An aspartate on a loop, its negative charge set beside a hydrophobic patch of helices, is the most distinctive residue of this site on UPF0235 protein D6678_06625 from a Zetaproteobacteria bacterium. The binder is a nanobody. None of its variants has been made or assayed, so every structure and binding effect here is a prediction.

Target sequence: MVALSEGKDGVYVHVHAQPGARRVAVCGVHGDAIKVSIREAAEGGKANAAIIRLFSELLDVPKRDIDLVSGKGSRRKRLFIRGESRMLVPALMRMVDEA

Starting nanobody: QVQLVESGGGSVQAGGSLRLSCAASGYIFSIFKMAWFRQAPGKGDERVAVIFRFIGYTNYADSVKGRFTISQDNAKNTVYLQMNSLKPEDTALYYCASLTKNSNGPFIWNWGQGTQVTVSS

Modelled complex:
């Protein structure tokens, strides 16, 4: 899956943030990124925090183990999620497949 | 419209064992994961164990590792919590939760009512 890249102790994830939604949710793919709806403007810190909370909850990973490594002011963001790739990769793919 | 029903709670002496069950029913499109939580008197909720149902991956709170095991029945929307070597500190209301999708909407949490576990010394 193009949106995911395995690192040493986790997974990098490309995210496309879609503002103006009623709910924060995974909505499928947008190009080479996982599409995530958000309530807030994509450029604000509240949106970044909401995205981190969403992935933390879905993946059962503490928020401190999810870094926003680029795109803090952009709709296109990149996360690094610490954890076992044997869990993270299938879980991320399942989220997208069910979106 | 998803219902979660816990069973298997009760009272037990320290060192004993109990097995909790949680069955999900109703209109379910998919279950992403199920989890056991507990709430002890005067404490906040603690996530005890989780299972990602489609891959069988499990994770545990440090306080229960090696003593508790979450498992699932492949033919049912049911998970179990086997609780061994119980301690008085394990006394709590145990409840299950599922992260499910009922339609083309988002994943949502569903919560059970809970089953009391009391461990006496």
């Amino acid at each position: 899956m193009v949106a995911l890249s395995e690192g040493k102790d986790g997974v990098y994830v490309h995210v496309h943030a879609q503002p103006g939604a009623r709910r924060v949710a995974v909505c499928g793919v947008h190009g080479d990124a996982i599409k995530v709806s958000i309530r807030e403007a994509a450029e604000g810190g509240k949106a970044n925090a909401a995205i981190i909370r969403l992935f933390s909850e879905l993946l059962d990973v503490p928020k401190r183990d999810i870094d926003l490594v680029s795109g803090k002011g952009s709709r296109r963001k990149r996360l690094f999620i610490r954890g076992e790739s044997r869990m993270l990769v299938p879980a991320l793919m399942r989220m997208v497949d069910e979106a | 419209q998803v219902q979660l029903v816990e069973s298997g709670g009760g009272s037990v002496q320290a060192g004993g064992s109990l097995r909790l069950s949680c069955a999900a029913s109703g209109y379910i499109f998919s279950i992403f994961k199920m989890a056991w939580f507990r709430q002890a008197p005067g404490k906040g909720d603690e996530r005890v164990a989780v299972i990602f149902r489609f891959i069988g991956y499990t994770n545990y709170a440090d306080s229960v590792k090696g003593r508790f095991t979450i498992s699932q029945d492949n033919a049912k929307n049911t998970v179990y919590l086997q609780m061994n070597s119980l301690k008085p500190e394990d006394t709590a209301l145990y409840y299950c939760a599922s992260l499910t999708k009922n339609s083309n909407g988002p994943f949502i949490w569903n919560w059970g009512q809970g089953t009391q576990v009391t461990v006496s010394s």

Residues are numbered sequentially along each chain, with no antibody scheme. The aspartate is the target's Asp60, met by the nanobody's Arg47, Val50 and Phe52. Nearby, the nanobody's Phe32, Phe54 and Ile55 cover the target helix bearing Met87, Pro90, Ala91, Arg94 and Met95, while CDR3 reaches target Arg23, Glu57, Leu58 and Glu98. Each mutant is compared with the baseline, the best design up to that point.

## Phe29 to Asp

Changing Phe29 to Asp in CDR1 gives a mutant predicted to bind more tightly. Neither side chain holds a lasting contact with the target, but the nanobody shifts position. Its Ile31 backbone now hydrogen-bonds to target Arg94, and its Ile55 meets target Ala91 and Arg94, while its Ser30, Phe52 and Phe54 give up contacts. The benefit therefore seems indirect. Asp29 joins the baseline.

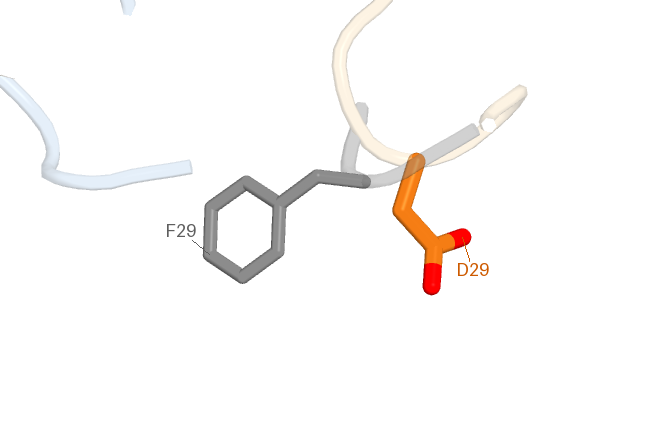
Phe29 to Asp, with the old binder laid onto the new pose, the old side chain gray and the new one orange; target residues, blue elsewhere, are too distant to draw. Here and below, any dashes link polar atoms that lie close in one sampled model; the text goes by what most predictions agree on, which may be fewer bonds.

## Lys33 to Ile

With Lys33 to Ile in CDR1, the nanobody is predicted to bind far more weakly. The lysine hydrogen-bonds to the target backbone at Glu57 and Leu58, whereas the mutant has no reliable bound structure. Carbonyls near the end of a helix suit an amino group, and isoleucine probably fails because it offers them no donor. Lys33 stays.

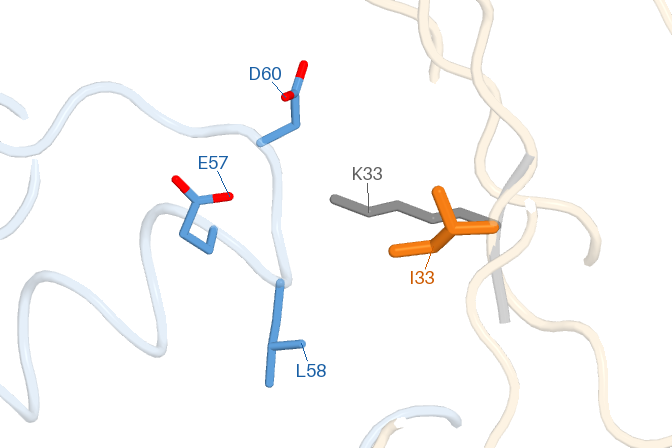
Lys33 to Ile, overlaid on the baseline pose, with target Glu57, Leu58 and Asp60.

## Phe52 to Ile

The CDR2 mutant Phe52 to Ile is predicted to bind more weakly. The ring rests against target Leu58, Leu59, Asp60 and Ala91, while isoleucine only grazes Leu58, Ala91 and Arg94. The nanobody's Phe107 picks up other contacts, but these apparently cannot replace the broad aromatic surface, and Phe52 is kept.

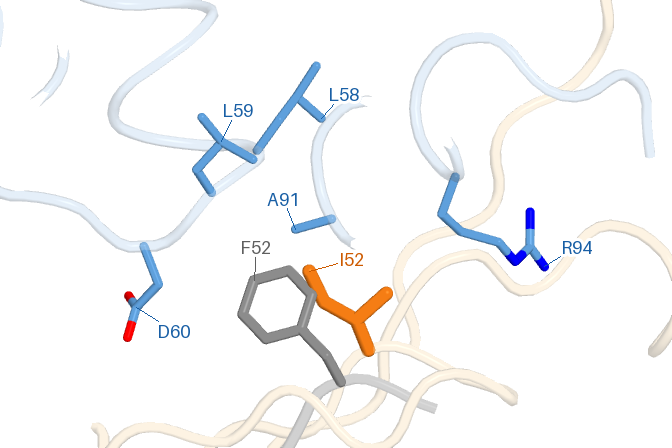
Phe52 to Ile, with target Leu58, Leu59, Asp60, Ala91 and Arg94.

## Leu99 to Ile

After Leu99 to Ile in CDR3, the design is predicted to bind much more weakly. Leucine only brushes target Leu58, yet its isomer leaves no convincing model of the complex. So light a contact does not explain the loss, though branching nearer the backbone may disturb the loop. Leucine remains.

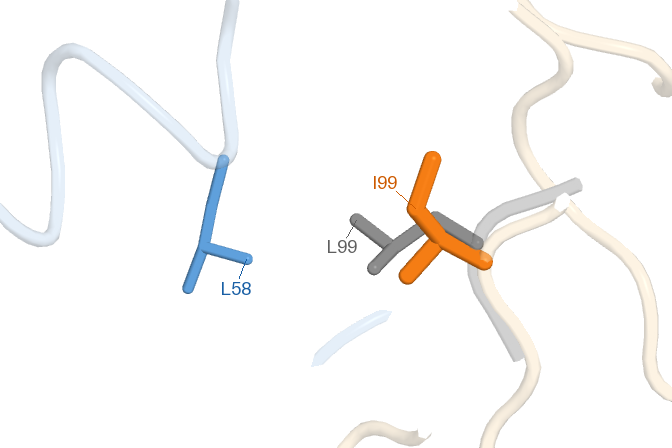
Leu99 to Ile beside target Leu58.

## Phe107 to Tyr

Mutating Phe107 to Tyr in CDR3 yields a nanobody predicted to bind more weakly. Phenylalanine sits among target Val26, Leu58 and Met95. Tyrosine still meets Val26 and Leu58, but trades packing against Met95 for a hydrogen bond to its backbone. The nanobody's Ile55 and Ser103 also lose hold of target Arg94 and Glu98, respectively. This greasy spot seems to prefer a nonpolar ring, and the baseline is unchanged.

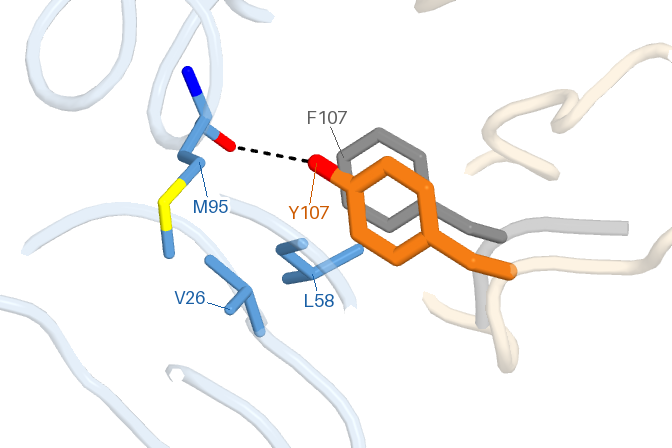
Phe107 to Tyr among target Val26, Leu58 and Met95.

## Phe107 to Ser

The Phe107 to Ser mutant is predicted to bind far more weakly, and is set aside. It cannot be placed on the target with confidence. Small, polar serine presumably leaves bare the hydrophobic surface of target Val26, Leu58 and Met95 that the ring covers.

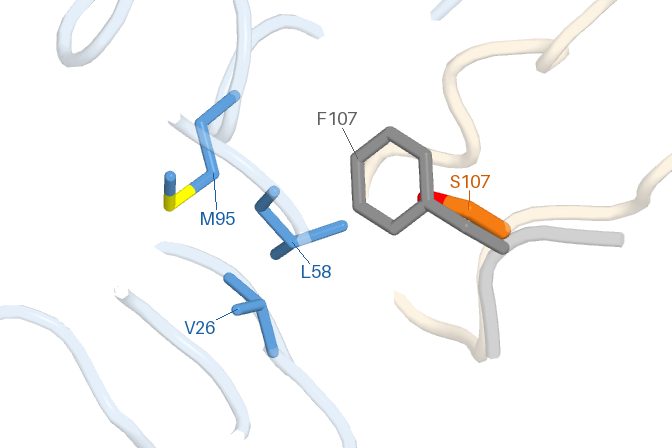
Phe107 to Ser, overlaid on the baseline pose, with target Val26, Leu58 and Met95.

## Asn59 to Tyr

With Asn59 to Tyr in CDR2, the design is predicted to bind much more weakly. Asparagine hydrogen-bonds to both the side chain and backbone of target Asp60, while the mutant finds no dependable binding arrangement. A bulky ring probably cannot fit where a short polar group meets the aspartate. Asn59 is retained.

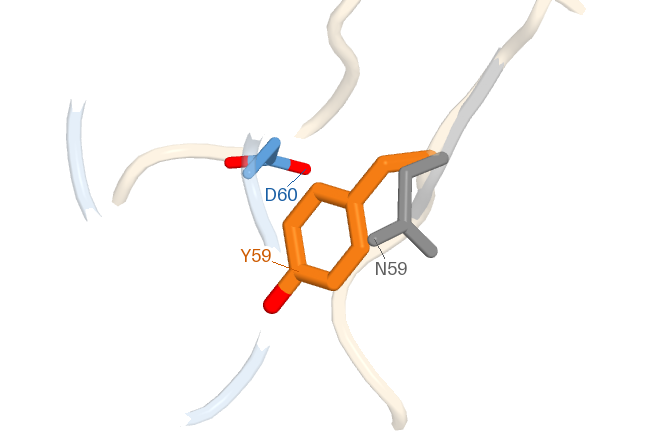
Asn59 to Tyr, overlaid on the baseline pose, with target Asp60.

## Val50 to Lys

Changing Val50 to Lys in CDR2 produces a mutant predicted to bind far more weakly. Valine lies against target Asp60, and with lysine the modelled complex becomes unreliable. Opposite charges help only when the geometry lets them pair, and this position may have too little room for a long side chain. Valine stays.

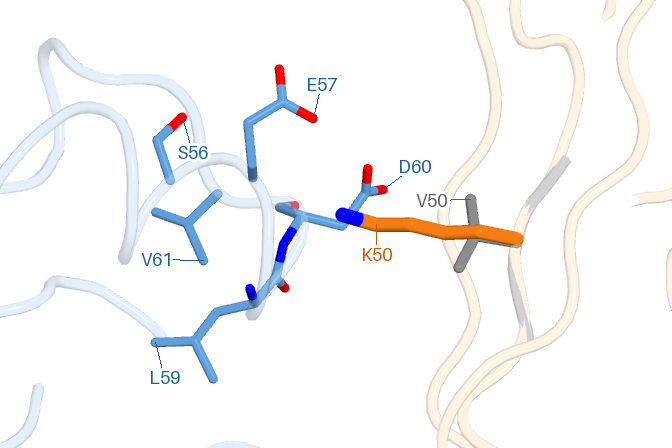
Val50 to Lys, overlaid on the baseline pose, with target Ser56, Glu57, Leu59, Asp60 and Val61.

## Phe32 to Trp

Phe32 to Trp in CDR1 leaves predicted binding about the same. Either ring covers target Leu58, Ala91, Arg94 and Met95. Tryptophan adds a hydrogen bond to the Leu58 backbone, but the nanobody's Lys33 loses its own bond there and gains a salt bridge to target Asp60. These and other exchanges appear to cancel, so Phe32 remains.

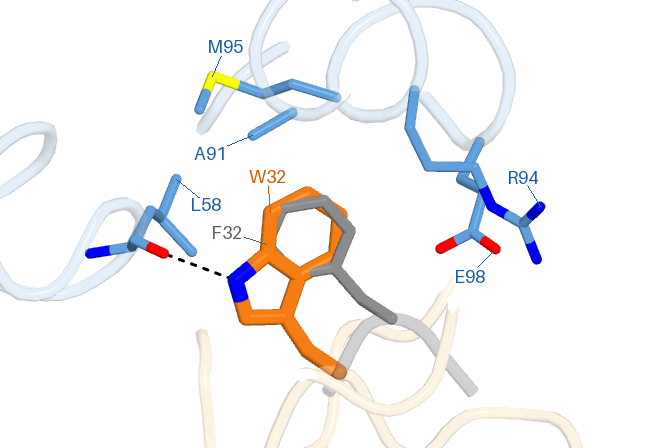
Phe32 to Trp, with target Leu58, Ala91, Arg94, Met95 and Glu98.

## Arg53 to Pro

The CDR2 mutant Arg53 to Pro is predicted to bind more tightly. Arginine only skims target Arg94, and proline makes no consistent contact. The nanobody's Phe54 gains packing against target Pro90 and Ala91, and its backbone bond to target Arg94 passes from Ile31 to Asp29, though some contacts with target Leu58 go. Proline may stiffen the loop, or simply remove a positive charge that faces another. Pro53 is carried forward.

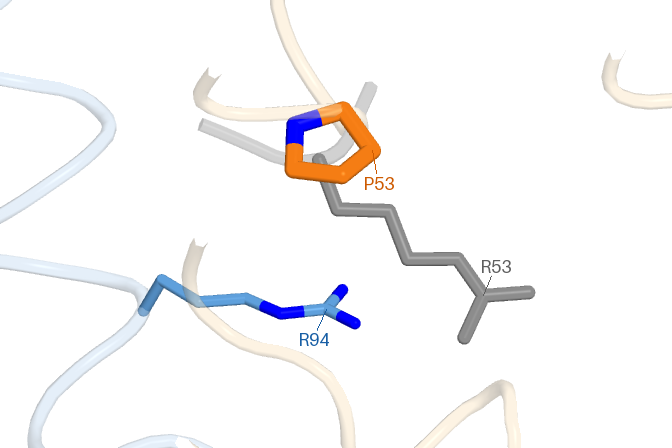
Arg53 to Pro near target Arg94.

## Leu99 to Phe

With Leu99 to Phe, the nanobody is predicted to bind more weakly. The ring turns a glancing contact with target Leu58 into real packing, but among other changes the nanobody's Asp29 and Asn59 lose hydrogen bonds to target Arg94 and Asp60, respectively. Since isoleucine also does poorly, leucine's particular shape may help seat CDR3. It stays in the baseline.

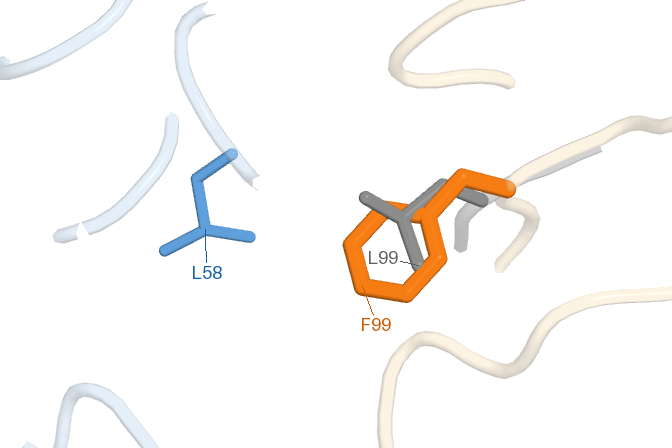
Leu99 to Phe beside target Leu58.

## Phe54 to Gln

The Phe54 to Gln mutant, in CDR2, is predicted to bind about as tightly as the baseline. The ring spans target Pro90, Ala91 and Arg94, whereas glutamine reaches only Arg94. The nanobody's Ile31 regains its backbone bond to that arginine, which may compensate. The ring seems dispensable, but the mutation is not adopted.

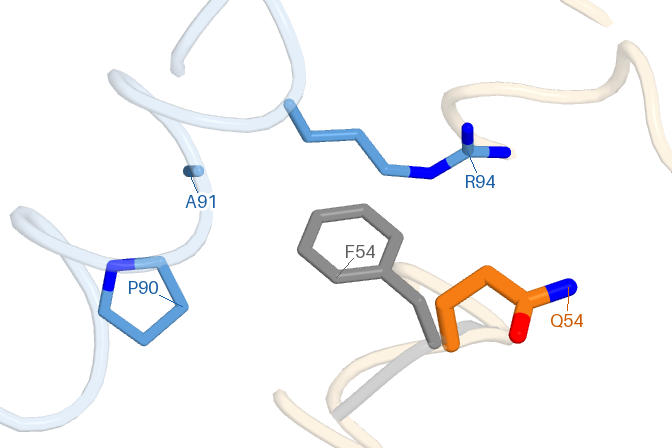
Phe54 to Gln, with target Pro90, Ala91 and Arg94.

## Pro106 to Glu

Mutating Pro106 to Glu in CDR3 gives a design predicted to bind far more tightly. Proline leans against target Arg23, and glutamate keeps that contact while adding a salt bridge. Elsewhere some packing is lost, but the nanobody's Lys101 gains hydrogen bonds to the target backbone at Val26 and Met95, and its Ile31 backbone bonds to target Arg94. The charge pair is the likeliest cause, perhaps helped by a freer loop. Glu106 enters the baseline.

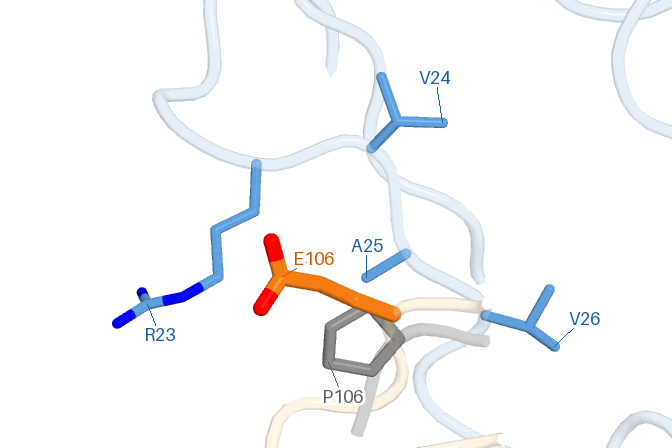
Pro106 to Glu, with target Arg23, Val24, Ala25 and Val26.

## Gly105 to Phe

Predicted binding is essentially unchanged by Gly105 to Phe in CDR3. Both residues form a main-chain hydrogen bond with the backbone of target Val26, and the ring adds packing against target Cys27. The shared backbone bond may be what matters here. Glycine is kept.

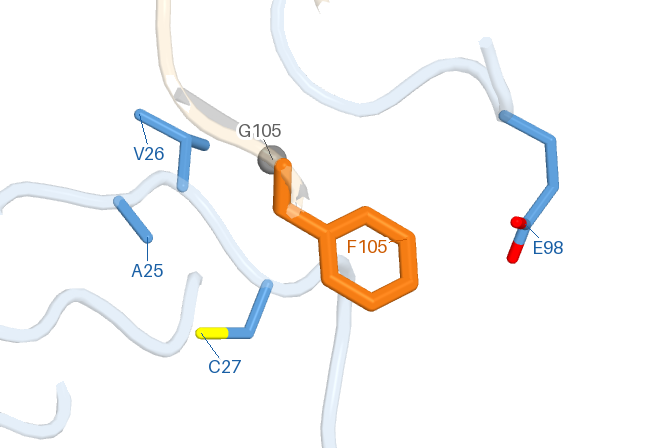
Gly105 to Phe, with target Ala25, Val26, Cys27 and Glu98.

## Asn104 to Gly

With Asn104 to Gly in CDR3, the nanobody is predicted to bind about as well as before. Asparagine rests on target Arg23, while glycine makes only faint contact with target Ala25. The lost packing seems to count for little, possibly because the nanobody's Glu106 already engages that arginine. Asn104 remains.

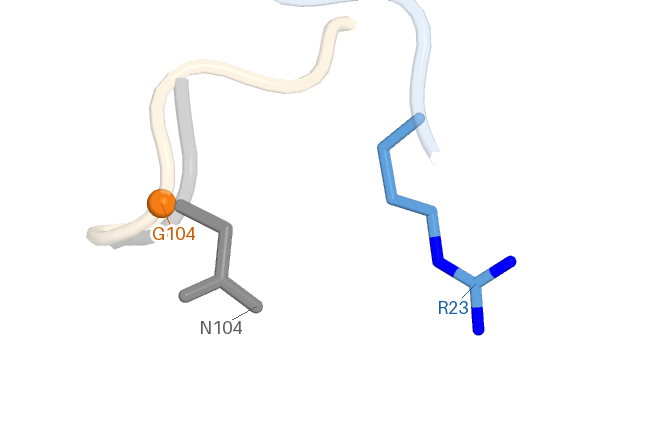
Asn104 to Gly near target Arg23.

## Phe107 to Gln

The Phe107 to Gln mutant is predicted to bind much more weakly. Of the ring's target partners, Val26, Leu58 and Met95, glutamine retains only Leu58. The nanobody's Ile31 and Lys101 also lose hydrogen bonds. Together with tyrosine and serine, this suggests that the position needs both bulk and a nonpolar surface. Phe107 stays.

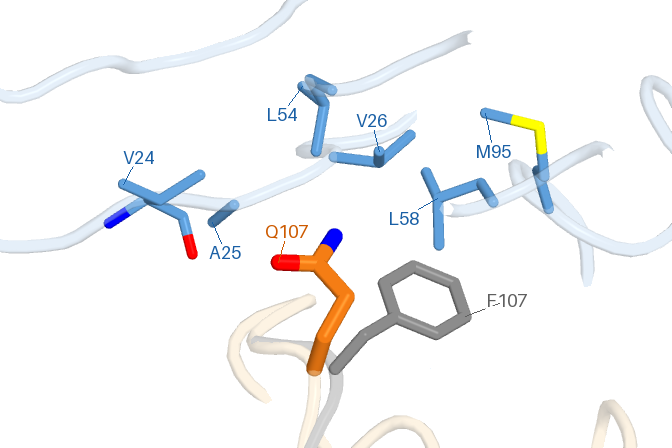
Phe107 to Gln, with target Val24, Ala25, Val26, Leu54, Leu58 and Met95.

## Tyr57 to His

Tyr57 to His in CDR2 makes no clear difference to predicted binding. Both rings lie against target Met87, so the smaller one appears sufficient. The nanobody's Asn59 gains further contact with target Asp60, to no evident benefit, and the baseline keeps tyrosine.

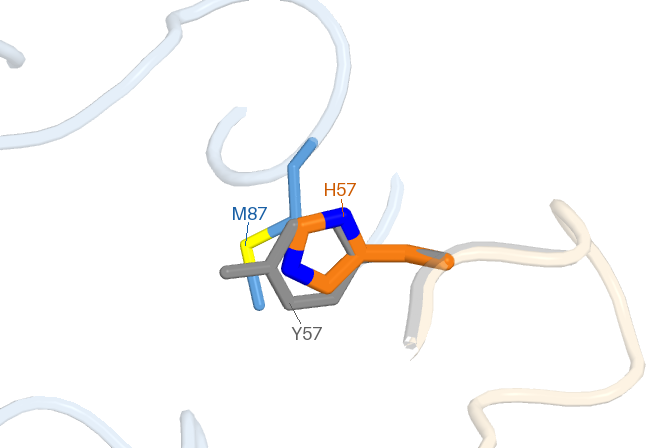
Tyr57 to His beside target Met87.

## Asn59 to Thr

After Asn59 to Thr, the design is predicted to bind with similar strength. Threonine preserves the hydrogen bond to target Asp60, and the nanobody's Lys33 adds a salt bridge to the same aspartate. In contrast to tyrosine, another small donor seems to fit. With no clear gain, Asn59 is retained.

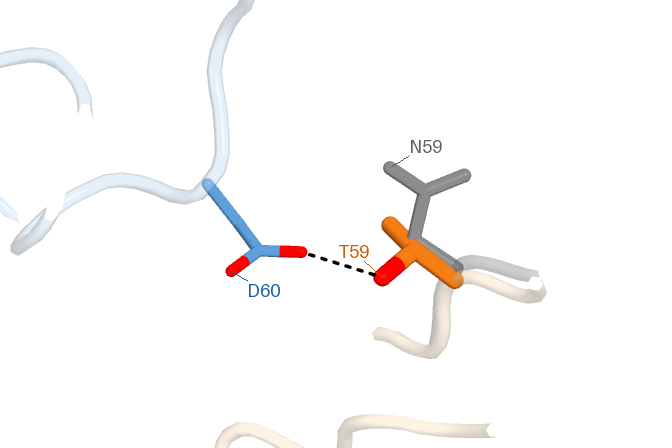
Asn59 to Thr beside target Asp60.

## What the target wants

The best design of the series combines Phe29 to Asp, Arg53 to Pro and Pro106 to Glu. Its interface is modelled with confidence, and it is predicted to bind far more tightly than the starting nanobody.

Final nanobody: QVQLVESGGGSVQAGGSLRLSCAASGYIDSIFKMAWFRQAPGKGDERVAVIFPFIGYTNYADSVKGRFTISQDNAKNTVYLQMNSLKPEDTALYYCASLTKNSNGEFIWNWGQGTQVTVSS

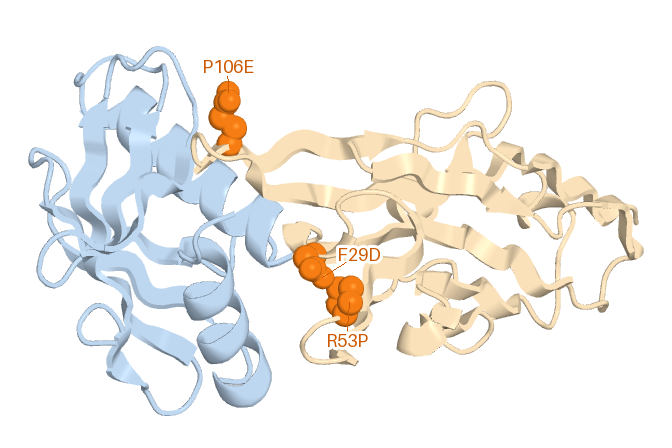
The final complex, with the target pale blue, the nanobody pale orange and the side chains that differ from the start as orange spheres.

The predictions favor aromatic rings on the target's hydrophobic surface. The nanobody's Phe107 covers target Val26, Leu58 and Met95, and its Phe52 lies on target Leu59 and Asp60. At binder position 32, either Phe or Trp serves against target Leu58, Arg94 and Met95.

Around these rings, they favor well-placed polar groups on the nanobody: Glu106 opposite target Arg23, and Lys33 at the backbone of target Glu57. Target Asp60 is met by a salt bridge from binder Arg47, a compact Val50 and a short donor, Asn or Thr, at position 59. The nanobody's Asp29, Pro53 and Leu99 are preferred despite little side-chain contact, perhaps because they set the loops, while its positions 54, 57, 104 and 105 tolerate the substitutions tried.

The changes to avoid in the binder, by these predictions, are adding polarity at 107, shrinking the ring at 52 to isoleucine, removing the amino group at 33, reshaping Leu99, and placing lysine at 50 or tyrosine at 59 beside the target's aspartate.